# Shaping a nanobody against an MmcQ/YjbR family protein

The target, an MmcQ/YjbR family DNA-binding protein from Sutterellaceae: MIREDFFRMILDRFGIEPDYPFAGDFVTAVFRRKDNLKWFAIVMSVDAKKLKIGEYGELDIVNLKCTDEDREALSQTEVVLPAYHMNKKRWLSVILDEQEDFDEKLSELVQKSFNLTASQKKKSKLKTQSVVR

The starting nanobody: QLQLVETGGGLVKPGGSLRLSCVVSGFSVNIFARAWVRQAPGKELEWVSDISQRFGKIYYADSVKGRFTISTDNAKNTLYLQMSSLKPEDTAVYYCARRRIDAPGDYAYWGQGTQVTVSS

The target site consists mostly of loops and includes Ile53, Tyr56, Leu59, the stretch from Ser75 to Leu81, and several residues from Ile95 to Phe102. Nanobody numbering is sequential, and its binding loops are called CDR1, CDR2 and CDR3. Nothing here is measured: all structures and effects are predictions.

Each variant is built on, and compared with, the best design so far, called the template. The first template is the starting nanobody, which cannot be placed reliably on the target.

## CDR1 and neighboring loops

What happens with I31F in CDR1 and F55M in CDR2? Predicted affinity falls, and the template stays. One position gains an aromatic ring and the other loses one, but neither design has a dependable pose, so contacts cannot explain the result.

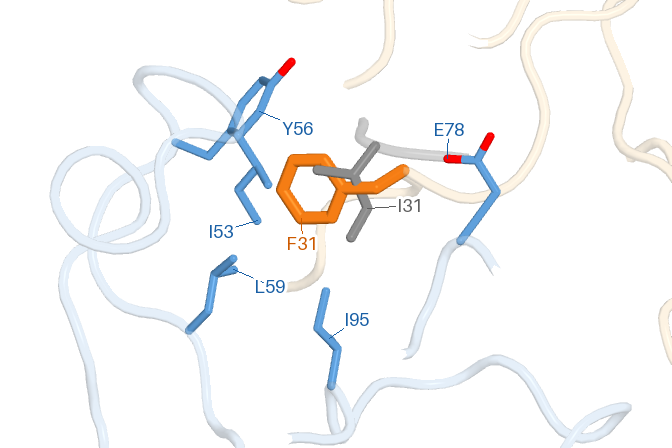
I31F is shown with the old side chain in gray, the new one in orange, and target Ile53, Tyr56, Leu59, Glu78 and Ile95 in blue. The close-ups each come from a single predicted structure, whose polar contacts are dashed; some don't hold up in repeat predictions, and the text doesn't count them.

How does F32Y, which adds a hydroxyl in CDR1, fare? It ranks better and becomes the template. A credible pose emerges, with Tyr32 resting against target Glu78, Val79, Asp97 and Gln99 and hydrogen bonding to Asp97. The hydroxyl probably helps fix the ring on this largely polar surface.

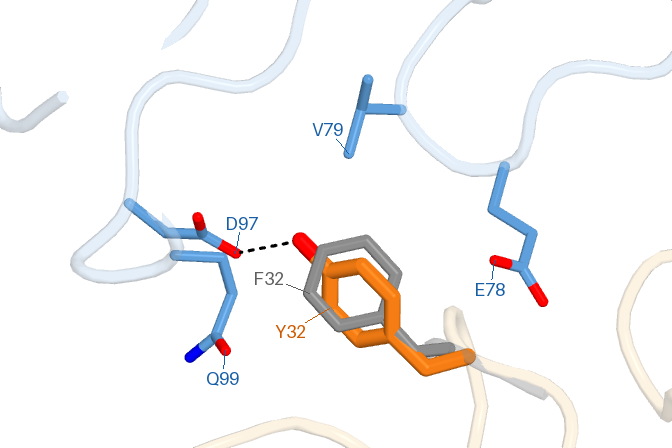
F32Y is shown beside target Glu78, Val79, Asp97 and Gln99.

What follows from F27H and S28N in CDR1, together with R100E in CDR3? Computed binding drops sharply. In the template, Phe27 grazes target Gln99, Ser28 hydrogen bonds to target Glu55, and Arg100 just reaches target Asp101. The variant has no reliable placement. Reversing a positive charge near an aspartate may be costly, but the replacements cannot be judged separately.

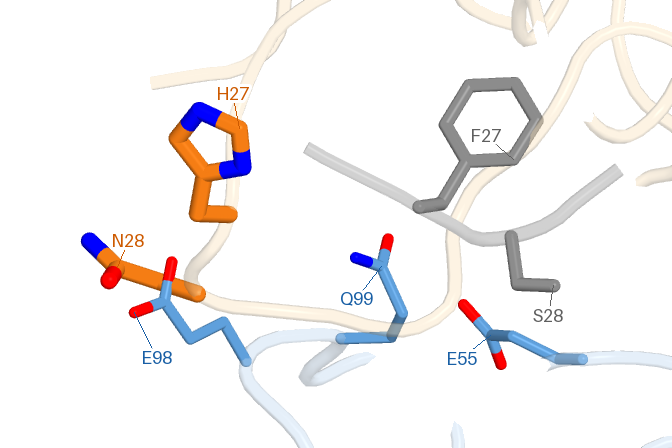
S28N and F27H are overlaid on the template's pose, near target Glu55, Glu98 and Gln99.

## CDR3 and target Asp101

How does the calculation treat R98A at the base of CDR3? It is strongly disfavored. Binder Arg98 hydrogen bonds to target Gln99 and forms a salt bridge with target Asp101. Alanine's methyl group can do neither, which likely explains why the pose becomes uncertain.

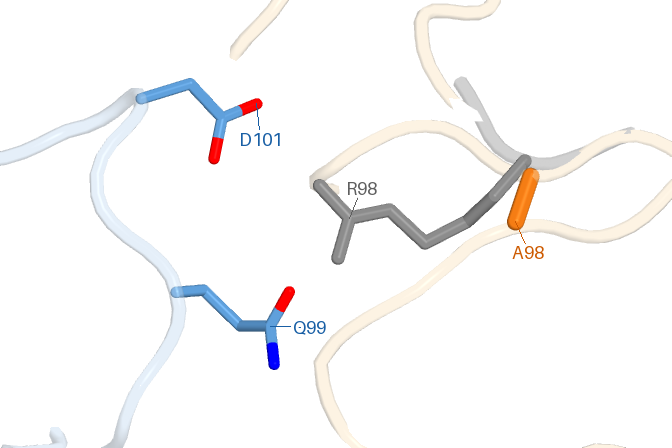
R98A is overlaid on the template's pose, beside target Gln99 and Asp101.

What about I101L with D106S, both in CDR3? Predicted affinity rises, and both replacements are carried forward. Leu101 keeps isoleucine's packing against target Val79, Asp101 and Phe102 and its backbone hydrogen bond to Asp101, and also reaches target Gln99. Binder position 106 has no lasting contact before or after. Elsewhere, binder Ile31 trades target Ile95 for Tyr56, and binder Arg54 settles against target Glu78. Leucine's shape may fit better, or shedding a negative charge may suit this acidic site.

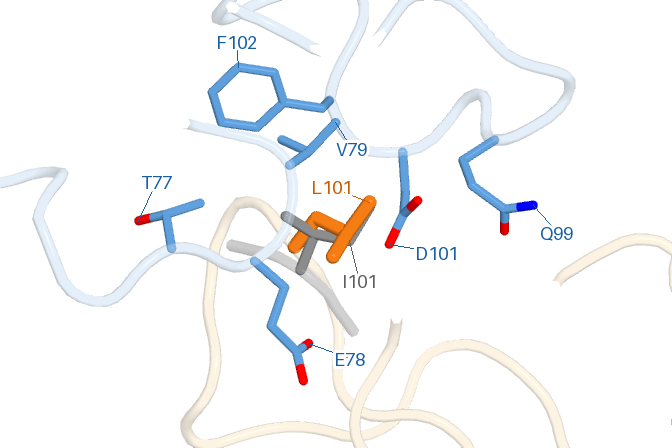
I101L is shown with target Val79, Gln99, Asp101 and Phe102.

Where does a variant with R100N and D102L in CDR3 rank? It ranks far worse. The template's Arg100 brushes target Asp101, while its Asp102 lies against that same residue despite their like charges. With both replaced, no convincing pose remains, and either replacement could be responsible.

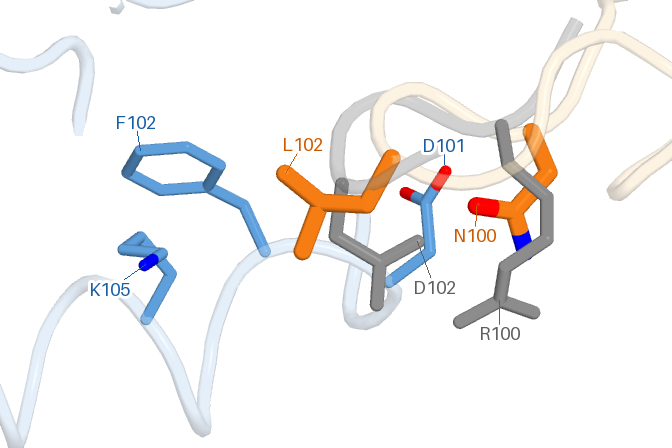
D102L and R100N are shown near target Asp101, Phe102 and Lys105.

And what does D102L do alone? It is predicted to be severely damaging. Removing the binder's aspartate from beside target Asp101 might be expected to ease repulsion, yet the nanobody loses its defined placement. Perhaps aspartate supports the shape of CDR3, though the contacts do not show this.

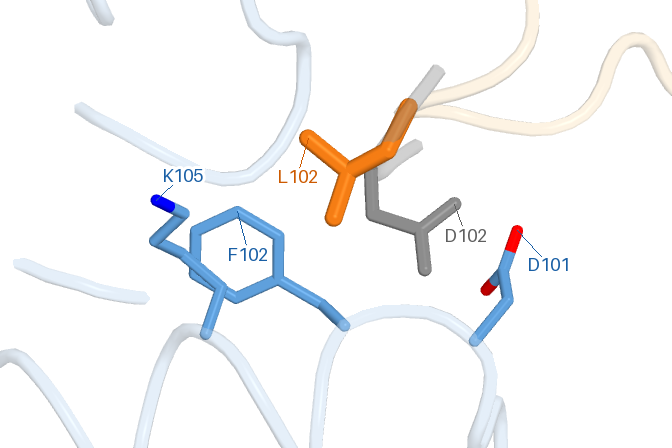
D102L is shown with target Asp101, Phe102 and Lys105.

## The loops around target Glu78

What is the effect of S52R in CDR2? Computed binding goes up, making this the template. Serine scarcely reaches target Glu78, whereas the long, positive arginine forms a salt bridge with it and hydrogen bonds to the backbone of target Gln76. These bonds plausibly drive the gain, though other contacts shift too. Binder Asn30 engages target Tyr56 and binder Ile31 regains target Ile95, while binder Gly26, Tyr32 and Arg54 lose contacts with target Gln99, Glu78 and Leu81, respectively.

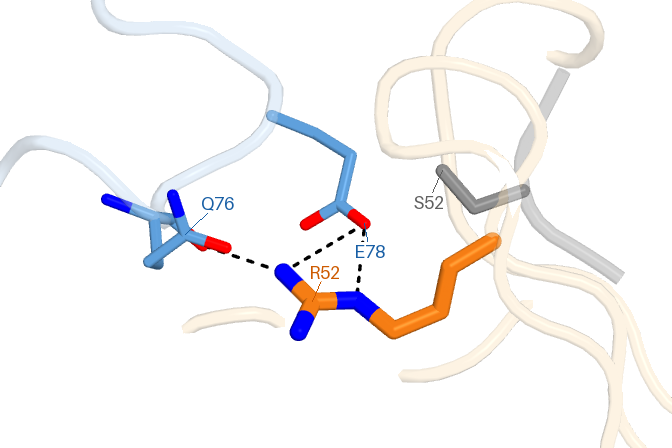
S52R is shown beside target Gln76 and Glu78.

How does R100N in CDR3 fare by itself? Predicted affinity falls steeply. Binder Arg100 only skims target Asp101, yet with asparagine the pose is no longer trustworthy. So light a contact hardly explains the loss, but longer-range attraction to the acidic surface may matter.

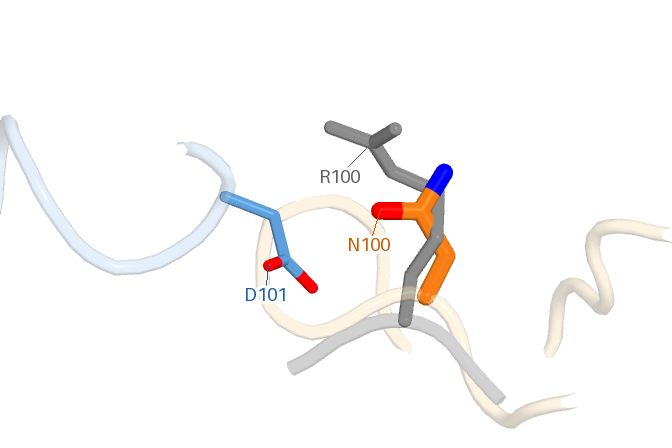
R100N is overlaid on the template's pose, near target Asp101.

What comes of combining N30A, A33G and R34M in CDR1? The calculation favors the set, and all three enter the template. Asn30's packing and backbone hydrogen bond with target Tyr56 give way to a faint contact between Ala30 and target Ile53. Binder position 33 still grazes target Glu78, and position 34 has no steady contact either way. Binder Ile31 now also leans on target Ile53, suggesting a better hydrophobic fit, though no single replacement can take the credit.

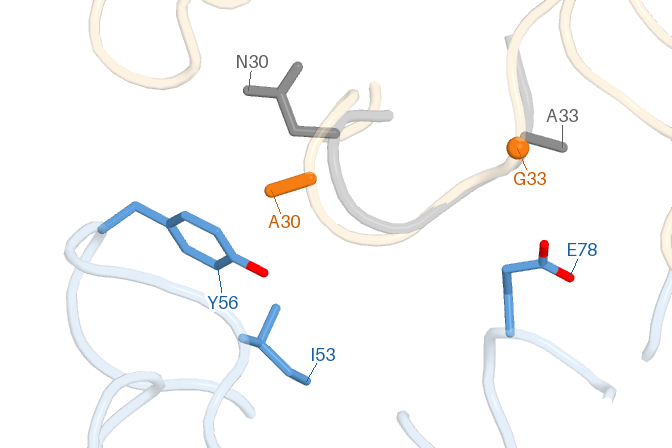
N30A and A33G are shown with target Ile53, Tyr56 and Glu78.

What if R52S now restores serine in CDR2? The variant ranks worse, so arginine stays. The salt bridge to target Glu78 and the bond to the Gln76 backbone disappear, and binder Arg54 loses its bond to the target Thr77 backbone. New packing of binder Leu101 on target Glu78 apparently fails to compensate.

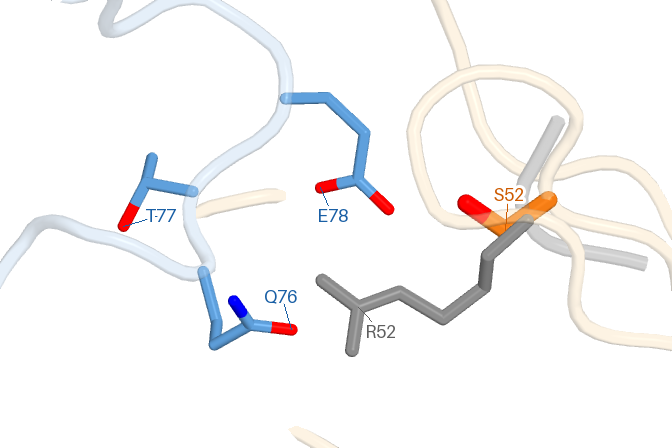
R52S is shown beside target Gln76, Thr77 and Glu78.

How does adding a hydroxyl in CDR2, through F55Y, turn out? Computed binding goes down by a wide margin. Phe55 lies against target Gln76, Thr77 and Glu78. Tyrosine exchanges the Thr77 packing for a hydrogen bond to that residue's backbone. The hydroxyl may displace the ring or be costly to strip of water, but the contacts leave the size of the loss unexplained.

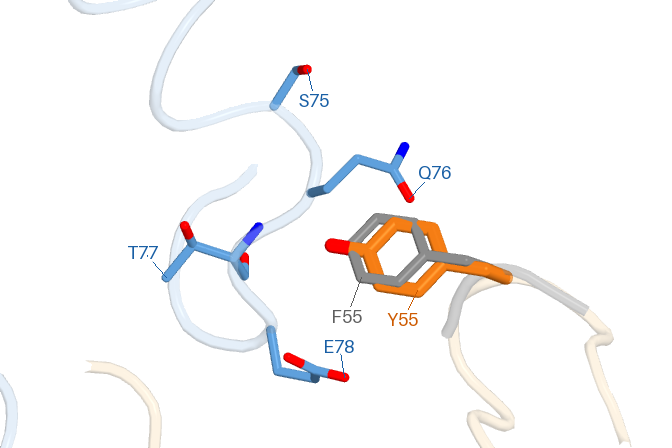
F55Y is shown with target Ser75, Gln76, Thr77 and Glu78.

## The CDR3 and CDR1 surfaces

What do R99Q and L101Q in CDR3 do together? They are predicted to be damaging. Binder position 99 gives up its salt bridge with target Glu78, leaving only glancing contacts. Binder Gln101 retains leucine's contacts and adds hydrogen bonds to target Glu78 and the backbone of Glu78 and Val79. The binder's N-terminus and Gly33 also gain contacts, while its Phe27 packing and Arg98 hydrogen bond with target Gln99 vanish. The added bonds seem not to repay the lost charge pairing and hydrophobic character.

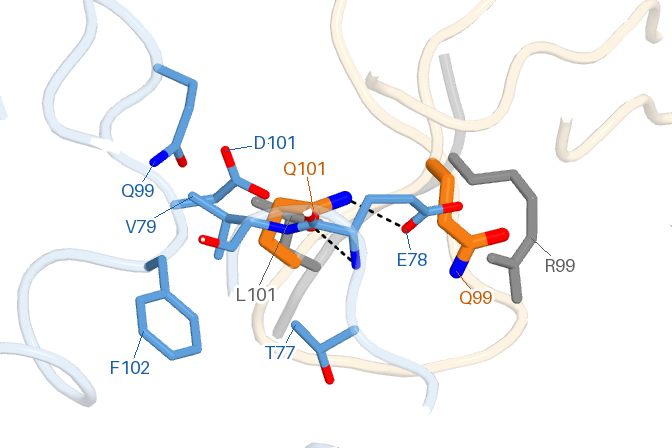
L101Q and R99Q are shown with target Glu78, Val79, Gln99, Asp101 and Phe102.

How does D102L in CDR3 fare on the current template? Again it ranks far worse. This time a pose holds, with leucine against target Phe102 and Lys105 instead of Asp101. Binder Leu101 gains packing on target Glu78, and binder Phe27 loses it on target Gln99. A role for aspartate in loop shape remains plausible but unproven.

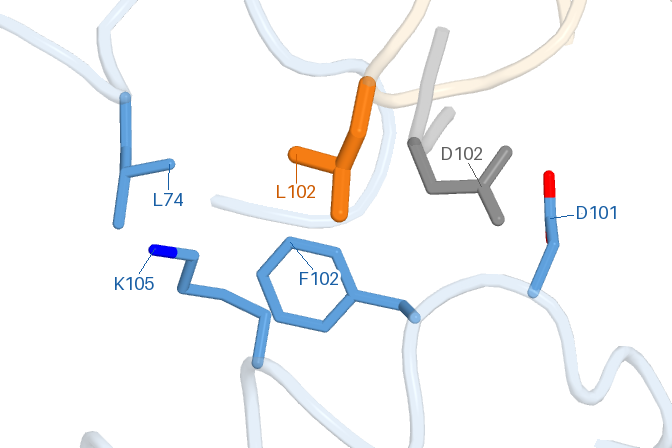
D102L is shown near target Leu74, Asp101, Phe102 and Lys105.

What results from R100G with Y109N in CDR3? Predicted affinity falls. Before and after, these positions only brush target Asp101 and Gln99, respectively, but binder Phe27 no longer rests on Gln99. Lost positive charge, a floppier loop or the missing aromatic ring could each contribute.

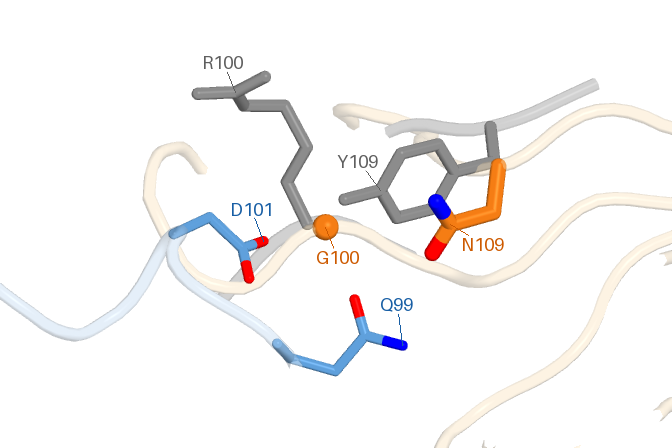
Y109N and R100G are shown beside target Gln99 and Asp101.

What does removing a methyl group in CDR1, through A30G, do? It is predicted to be tolerated, ranking about the same, and the template keeps alanine. A light touch on target Ile53 becomes one on Tyr56, and binder Ile31 loses its packing on target Ile95. The methyl group appears to matter little.

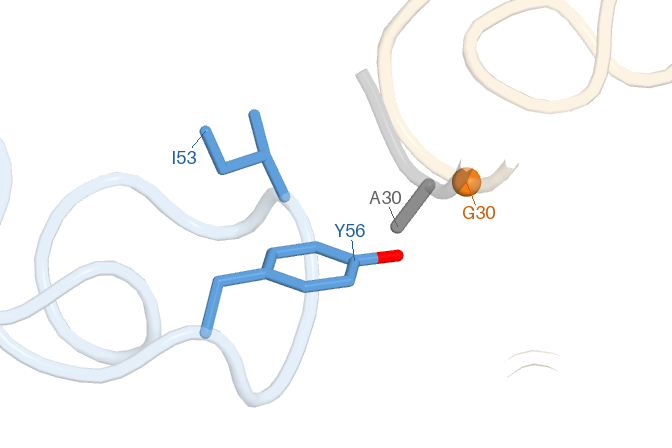
A30G is shown with target Ile53 and Tyr56.

## The whole interface

The best design carries N30A, F32Y, A33G, R34M, S52R, I101L and D106S. It ranks far better than the starting nanobody, and its interface is predicted with confidence.

Its sequence: QLQLVETGGGLVKPGGSLRLSCVVSGFSVAIYGMAWVRQAPGKELEWVSDIRQRFGKIYYADSVKGRFTISTDNAKNTLYLQMSSLKPEDTAVYYCARRRLDAPGSYAYWGQGTQVTVSS

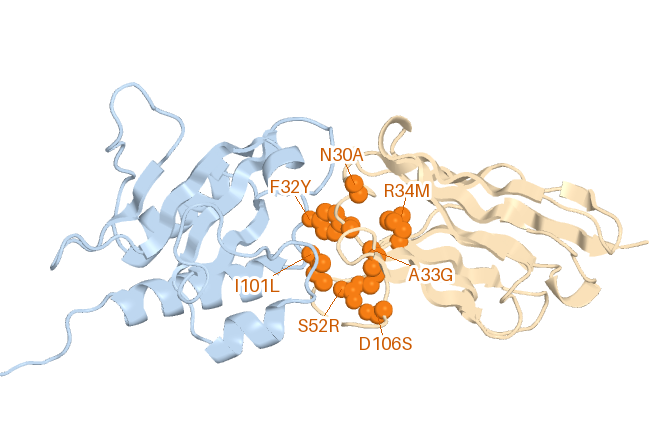
The final complex is shown with the target in pale blue, the binder in pale orange, and side chains that differ from the start as orange spheres.

The predictions favor a binder that meets the target's acidic loops with arginines: Arg52 and Arg99 for target Glu78, Arg98 for target Asp101 and Gln99, and Arg54 for the target backbone at Thr77, Glu78 and Val80. They also favor hydrophobic side chains on the nonpolar patches, with binder Ile31 against target Ile53, Tyr56, Leu59 and Ile95, and binder Leu101 against target Val79 and Phe102. The preferred aromatic depends on its surroundings: tyrosine at binder position 32, where it bonds to target Asp97, but phenylalanine at 55.

The calculations argue against removing the binder's arginines at 52, 98 and 100, and probably 99, and against putting leucine in place of its Asp102. An extra hydrogen bond or one fewer like-charge pair does not by itself raise predicted affinity, and a residue that hardly touches the target can still be costly to replace.